# Designing a minibinder against a Hymenobacter cupin protein

The target was a cupin domain-containing protein from Hymenobacter, and the sequence used may be just one domain of it.

Target sequence: MDFSALQIPPTEGVRKVGPGEGEHFDIADSRFTWKAKAADTGYAFAIYELPLDPGKGVPLHAHPYAEVFYILEGRVDFMRLTAGQQEWVSCGRGDTLIVPPNAFHGFANRTPQPARLLSTATQLHQAFFDEAARPALATDPAPASPPDLAELQRALGLAPNYHMFFAPPPSSEEAVSALN

Starting minibinder, 72 residues: FFFFFNPKGMTKEEQEAYLKAYLLRYFLFGGDDDDDDDDEIIDRLLKLFPDFSEEEVRKIFKEFMKEYRASR

Folding the sequences together gives this model.
Amino acid sequence: MDFSALQIPPTEGVRKVGPGEGEHFDIADSRFTWKAKAADTGYAFAIYELPLDPGKGVPLHAHPYAEVFYILEGRVDFMRLTAGQQEWVSCGRGDTLIVPPNAFHGFANRTPQPARLLSTATQLHQAFFDEAARPALATDPAPASPPDLAELQRALGLAPNYHMFFAPPPSSEEAVSALN
Amino acid sequence: FFFFFNPKGMTKEEQEAYLKAYLLRYFLFGGDDDDDDDDEIIDRLLKLFPDFSEEEVRKIFKEFMKEYRASR
Repeated sequence: MDFSALQIPPTEGVRKVGPGEGEHFDIADSRFTWKAKAADTGYAFAIYELPLDPGKGVPLHAHPYAEVFYILEGRVDFMRLTAGQQEWVSCGRGDTLIVPPNAFHGFANRTPQPARLLSTATQLHQAFFDEAARPALATDPAPASPPDLAELQRALGLAPNYHMFFAPPPSSEEAVSALN
Repeated sequence: FFFFFNPKGMTKEEQEAYLKAYLLRYFLFGGDDDDDDDDEIIDRLLKLFPDFSEEEVRKIFKEFMKEYRASR
């Protein structure tokens, strides 16, 4: 019996993406790297890697598509809502942080050491980056920090088109000081 | 998309950029913000960015609103 005639052939070959390799893109003050894009996985998921220098992060936001974070290096603090209250969850190397659909979350490197994370994301999440970000090469100058205001305004203004909704900024010194 | 404010070691120019990023989030995502007057927003900014005087904050706010309105 010829088992090869019963198989569905793959649309793509098996591929390796090594350290530092992948498709780079810049948004705000950060450079991301696609380790896998949705098209690479039959639109099942995408994977990006993000180095996260001290003080960098993403404000509290929500979207209807899930996201799973894995910490590769250093420590990353995640903001979540528990019973309506903001709470930091500290994650270090090897920790997994699961964001179900519509769950508010944000994160920051609140340490003096560099961090690095991986995220498993969805096709719609990738579509937001495809429109909002700028393509980059690994050898390009780092994106501006703080980010250019006009670029930030453009990117944030696109977020609702991809069902991504940011919480308003905090109105109290306590919330700002907690980021220290 | 990303911001973090820690004034230690930052120039006033760098801190100003974070102040403007705060204002951007405030006006883009702040809900029913048309009812807030400028003095209330200025007071919030003075508390959040203590290295700035009221005169400086008012100047930055005015500059931001000019740029923000022009981009709409």

The site took in the target's strand residues Gly55 to Val58 and the neighboring Pro59, a helix running through Leu149, Leu152, Gln153 and Leu156, and a proline-rich loop from Phe166 to Ser172 that leads into a C-terminal helix.

All structures and binding outcomes here came from computer prediction, and none was measured. Each mutant was built on the best design so far, called the current lead, and compared with it.

## The binder's helices and N-terminus

The first mutant changed Arg44 to Ile and Leu48 to Glu, both in the binder's second helix, and was expected to leave the complex about as stable as before. The starting design had no reliable placement on the target, and neither did this one, so there were no contacts to interpret. The starting design remained the current lead.

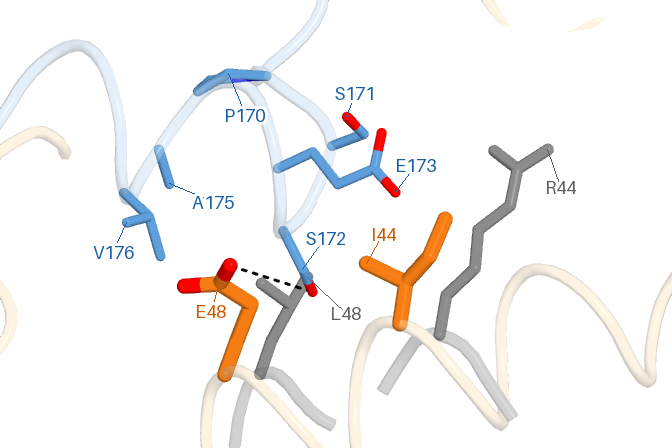
Arg44 to Ile and Leu48 to Glu near target Pro170 to Glu173, with old side chains in gray, new ones in orange and target residues in blue. Each close-up shows one of several predicted models, with close polar atoms joined by dashes; some don't hold up in repeat predictions, and the text doesn't count them.

In terms of predicted binding, Lys47 to His in the second helix plus Tyr68 to Leu in the third was a step backward. Neither version settled into a trustworthy pose, so contacts could not explain the drop. Both mutations were discarded.

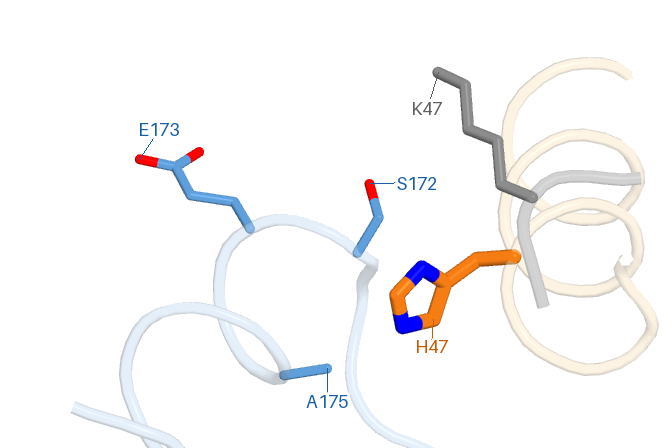
Lys47 to His beside target Ser172, Glu173 and Ala175.

With Phe2 to Tyr and Phe4 to Leu in the binder's N-terminal loop, the current lead was predicted to stay the better binder. The pair added a hydroxyl to one ring and removed another ring, but with the docking still uncertain I could not blame either change.

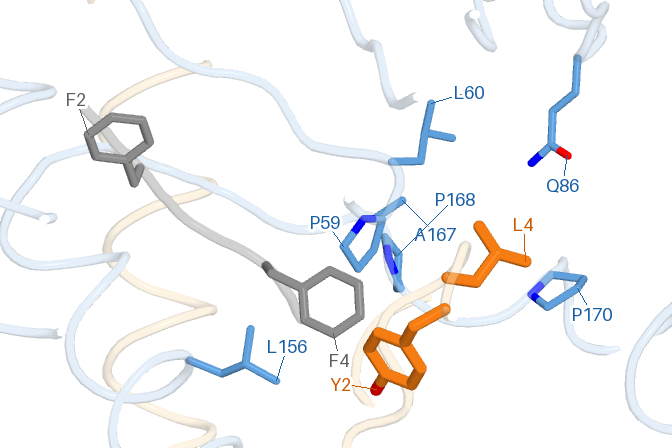
Phe2 to Tyr and Phe4 to Leu, with the old binder laid onto the new pose, near target Pro59, Leu60, Pro168 and Pro170.

When Arg25 was changed to Met in the first helix, binding was predicted to be better. With arginine there had been no dependable pose, whereas methionine nestled against target Pro59, Phe166 and Pro169. Those rings make a nonpolar surface with little to compensate a buried charge, so a flexible, uncharged side chain was presumably a better match. This mutant became the current lead.

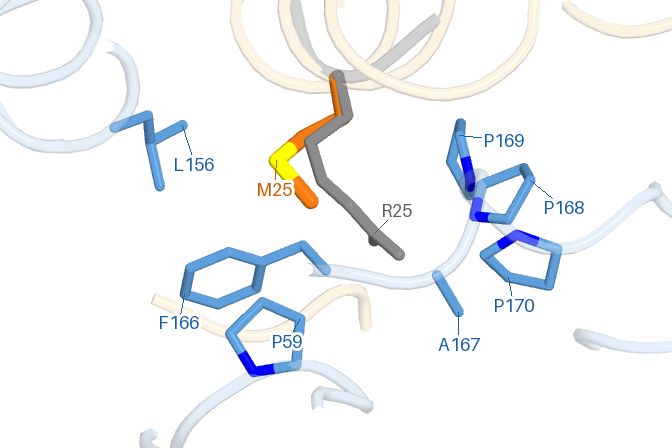
Arg25 to Met among target Pro59, Phe166, Pro168 and Pro169.

Once Phe1 was changed to His and Phe2 to Lys, the modelled interaction was badly undermined. In the current lead, Phe1 lay against target Pro59 and Leu152, while its backbone hydrogen-bonded to target Asp29 and to the backbone of target Gly57. Phe2 only grazed target Gly57 and Pro59. The mutant no longer docked convincingly and was dropped. Phe1 had more to lose, which made it my main suspect, though the two mutations were not separated.

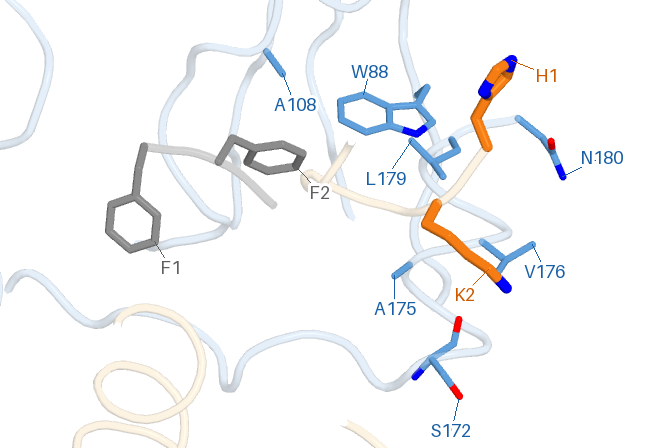
Phe1 to His and Phe2 to Lys, with the mutant laid onto the earlier pose, near target Ala108, Val176, Leu179 and Asn180.

## Around the target's Leu149 to Leu156 helix

My read on Glu40 to Asp in the second helix with Ser71 to Asn in the third was a probable gain in predicted affinity. Position 40 had no lasting contact with the target in either form. Ser71 had hydrogen-bonded to target Gln153, while Asn71 just brushed that residue and target Ala150. Binder Phe4 also lost touch with target Ala108. The contacts did not explain the gain, but both mutations were carried forward.

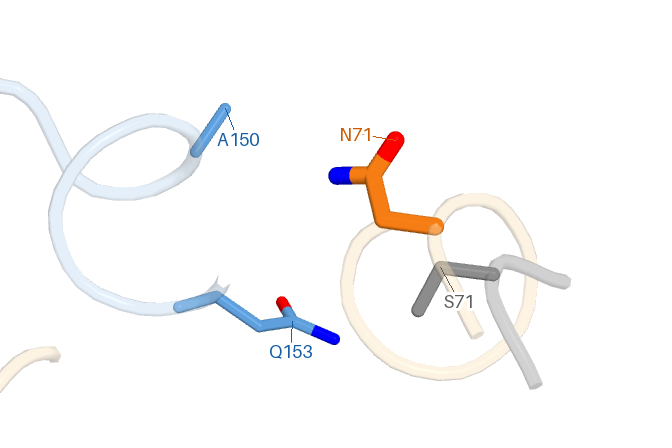
Ser71 to Asn beside target Ala150 and Gln153.

Ala21 to Met, in the first helix, was expected to strengthen the complex. Alanine had hardly reached target Leu149 and Leu152, but methionine rested against target Pro147 and Leu152. The longer side chain likely filled nonpolar space that a methyl group left open. Binder Phe4 meanwhile regained target Ala108 and left target Ala178. Met21 joined the current lead.

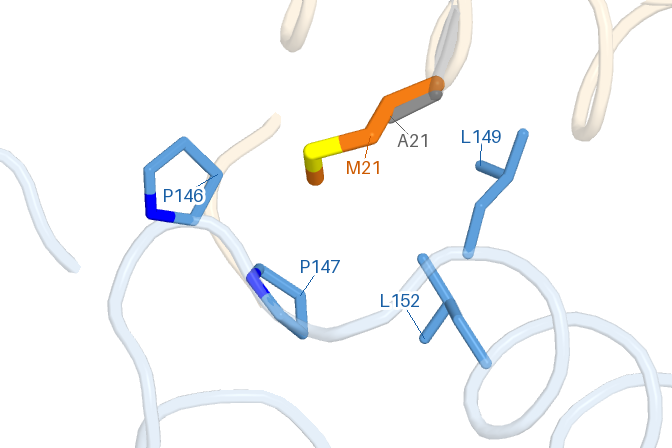
Ala21 to Met among target Pro146, Pro147, Leu149 and Leu152.

For modelled binding, Leu48 to Val together with Tyr68 to Glu was a step down from the current lead. Leu48 had leaned on target Ser172, and the shorter valine met target Ala175 instead. Tyr68 had lain against target Gln153 and hydrogen-bonded to it through its backbone, whereas glutamate kept only a glancing contact. Binder Arg44 also lost target Ser171, while Phe4 regained target Ala178. Either mutation could have caused the decline, and neither was kept.

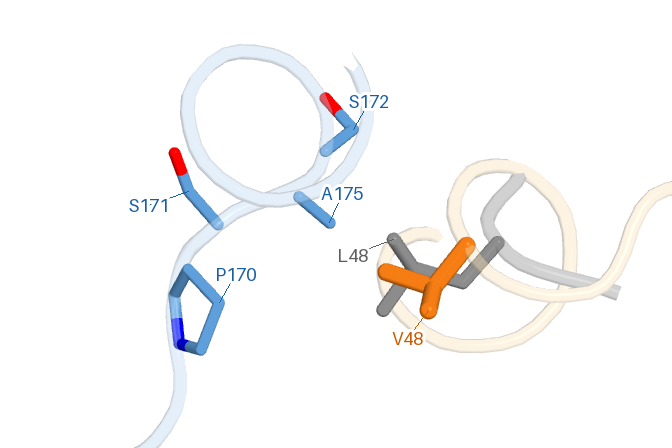
Leu48 to Val near target Pro170, Ser171, Ser172 and Ala175.

Changing Met21 to Leu left the current lead as the better predicted binder. Leucine gave up methionine's close fit with target Pro147 and Leu152 and only skimmed target Leu149 and Leu152, much as alanine had. Being hydrophobic was apparently not enough here: the position seemed to need the reach of methionine's unbranched chain. Met21 stayed.

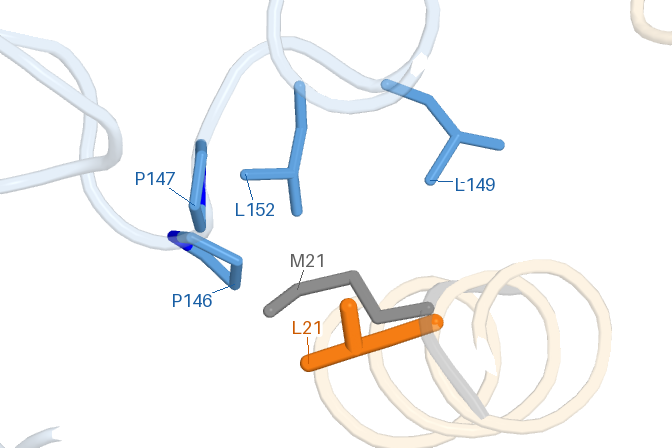
Met21 to Leu among target Pro146, Pro147, Leu149 and Leu152.

## The proline-rich loop and the strand beside Pro59

With Tyr22 changed to Trp in the first helix and Arg44 to Ile in the second, binding was predicted to improve. Tyr22 had sat against target Pro169 and Pro170 and hydrogen-bonded to the Pro170 backbone. Tryptophan kept that bond and the Pro169 contact, and now lay against target Ser171. Its indole suits such a spot, offering a flat face for proline and an NH for a carbonyl. Ile44 touched target Ser171, as arginine had.

Elsewhere, binder Phe4 picked up target Gly55, the Phe5 backbone bonded to target Asn180, and Leu48 reached target Val176, while Tyr18 let go of target Pro146. The credit could not be divided, since Ile44's earlier appearance was also in a pair. Both mutations entered the current lead.

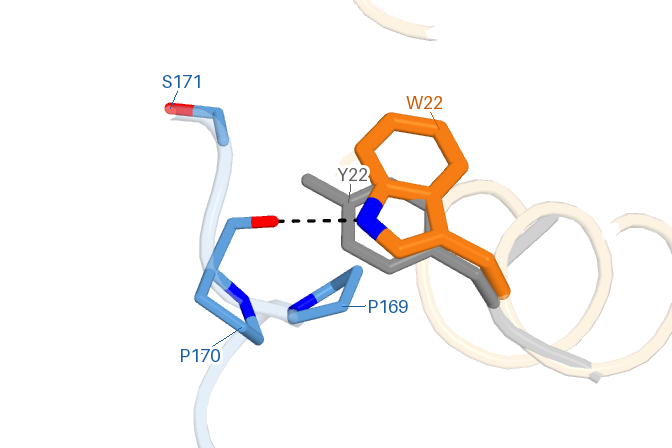
Tyr22 to Trp against target Pro169, Pro170 and Ser171.

Once Phe3 was changed to Tyr, the predicted interaction held at about the current lead's level. Phenylalanine had rested on target Pro59, while tyrosine made only faint contact with target Gly55 and Lys56. That suggested the Pro59 contact was not essential at this position. The current lead was unchanged.

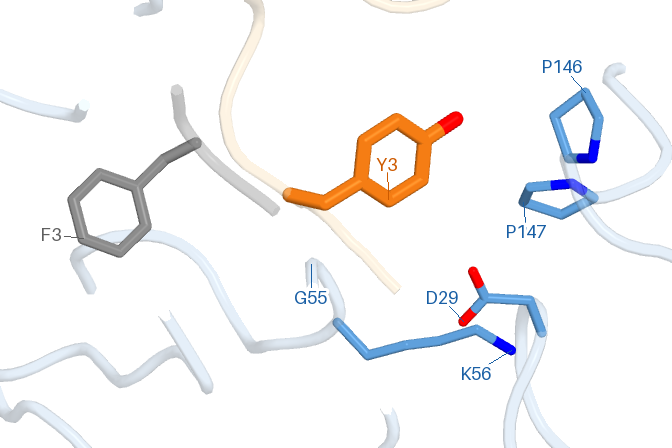
Phe3 to Tyr, with the old binder laid onto the new pose, near target Asp29, Gly55 and Lys56.

I read Phe1 to Gly combined with Phe3 to Tyr as a probable loss in computed affinity. Phe1 had been tucked among target Ala28, Pro59, Pro147, Leu152 and Leu156, with backbone hydrogen bonds to target Asp29 and Gly57. Glycine lost all this and merely grazed target Asp29, Gly55 and Lys56. Tyr3 kept the contact with target Pro59.

Binder Phe2 moved onto target Leu152 and Leu156, and Phe4 traded target Gly55 for Pro59, while Trp22 lost target Ser171. Because Tyr3 alone had been neutral, Gly1 was the likely cause, and the neighboring rings apparently could not make up for it. The mutant was set aside.

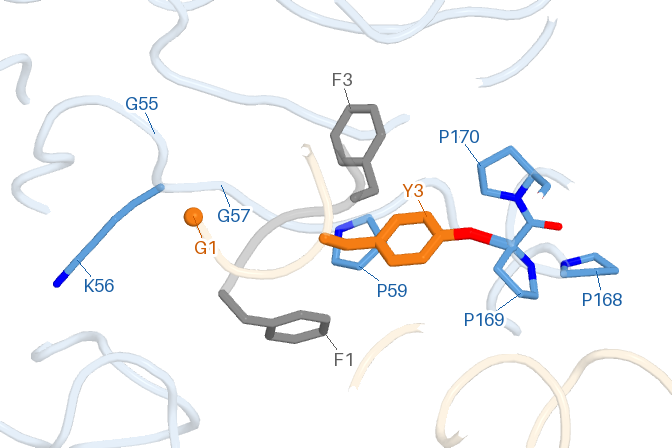
Phe1 to Gly and Phe3 to Tyr near target Gly55 to Gly57, Pro59 and Pro168 to Pro170.

## The edges of the interface

Tyr68 to Phe was expected to leave the complex essentially unchanged. Phenylalanine kept both the side-chain contact and the backbone hydrogen bond with target Gln153, although binder Phe1 slipped off target Leu156. The hydroxyl therefore looked dispensable. With no gain, the current lead kept Tyr68.

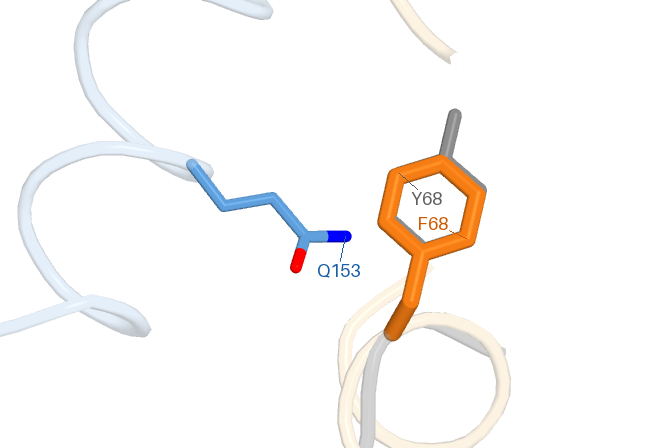
Tyr68 to Phe beside target Gln153.

In predicted binding, Phe5 to Met with Leu48 to Met fell behind the current lead. Position 5 lost its backbone hydrogen bond to target Asn180 and lay against target Gly55 instead. Leu48 had covered target Ser172, Glu173 and Val176, but methionine held only Val176. Binder Phe4 shifted from target Gly55 to Val58 and Pro59. A looser hold on the target's C-terminal end may have been the cost, though neither mutation was isolated. Both were dropped.

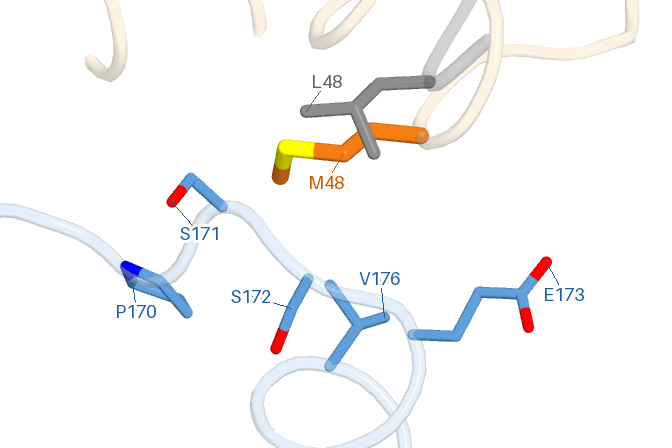
Leu48 to Met near target Ser172, Glu173 and Val176.

With Phe3 to Tyr and Tyr68 to Phe together, the current lead was roughly matched as a predicted binder. This time Tyr3 touched target Pro169 and Pro170 as well as Pro59, Phe68 preserved the contacts with target Gln153, and binder Phe4 lost target Gly55. Tyr3's varying placement across mutants suggested it had no fixed seat. Neither mutation was adopted.

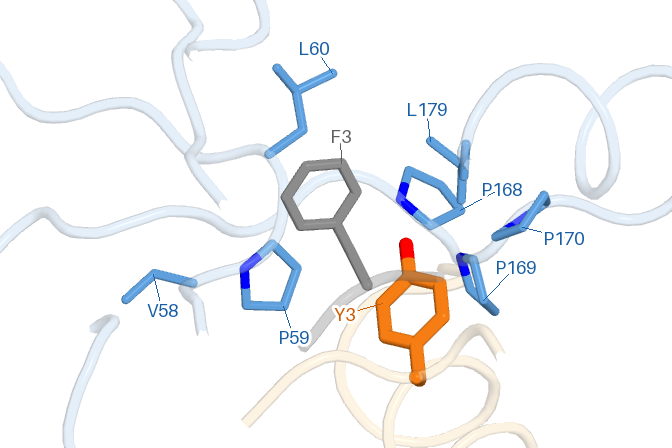
Phe3 to Tyr near target Val58, Pro59, Pro169 and Pro170.

When Asp36 was changed to Leu, within the binder's run of aspartates in the second helix, predicted binding was comparable. Neither residue made a persistent contact with the target, so the added hydrophobic group had nothing there to cover. Binder Phe4 lost target Leu179 and Phe5 lost its bond to target Asn180, with no evident penalty. Asp36 stayed.

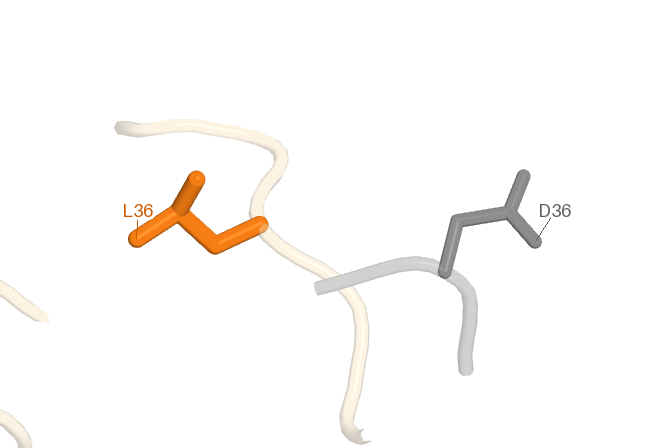
Asp36 to Leu, with the old binder laid onto the new pose and no target residue close enough to draw.

## What the target wants

The best design overall was the mutant that introduced Trp22 and Ile44, which also carried Met21, Met25, Asp40 and Asn71. It was predicted to bind far better than the start, with a confidently modelled interface.

Final sequence: FFFFFNPKGMTKEEQEAYLKMWLLMYFLFGGDDDDDDDDDIIDILLKLFPDFSEEEVRKIFKEFMKEYRANR

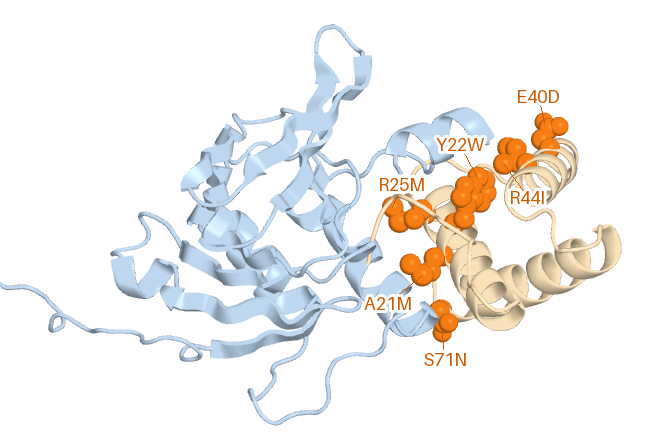
The final complex, with the target in pale blue, the binder in pale orange and side chains that differ from the start as orange spheres.

The predictions favored a nonpolar face on the binder's first helix. The clearest cases were Met25, against target Pro59, Phe166 and Pro169, and Met21, reaching target Pro146, Pro147 and Leu152. Trp22 offered a ring and a hydrogen bond to the proline-rich loop, though its gain was shared with Ile44. Binder Leu24, Leu28, Phe29 and Phe64 covered the target's leucine-bearing helix, and Tyr26 met target Pro169, but none of these was varied.

The predictions also favored Phe1, with its ring between target Pro59 and that helix and its backbone bonded to target Asp29 and Gly57. Either Phe or Tyr served at binder positions 3 and 68. Leu48, against the target's C-terminal helix, was never bettered, although its replacements all came in pairs.

The choices to avoid, on these predictions, were arginine at position 25, alanine or leucine at 21, and loss of the Phe1 side chain. With less certainty, so were nonaromatic residues at 68. Adding a hydrophobic group away from the target, as at position 36, brought no predicted benefit.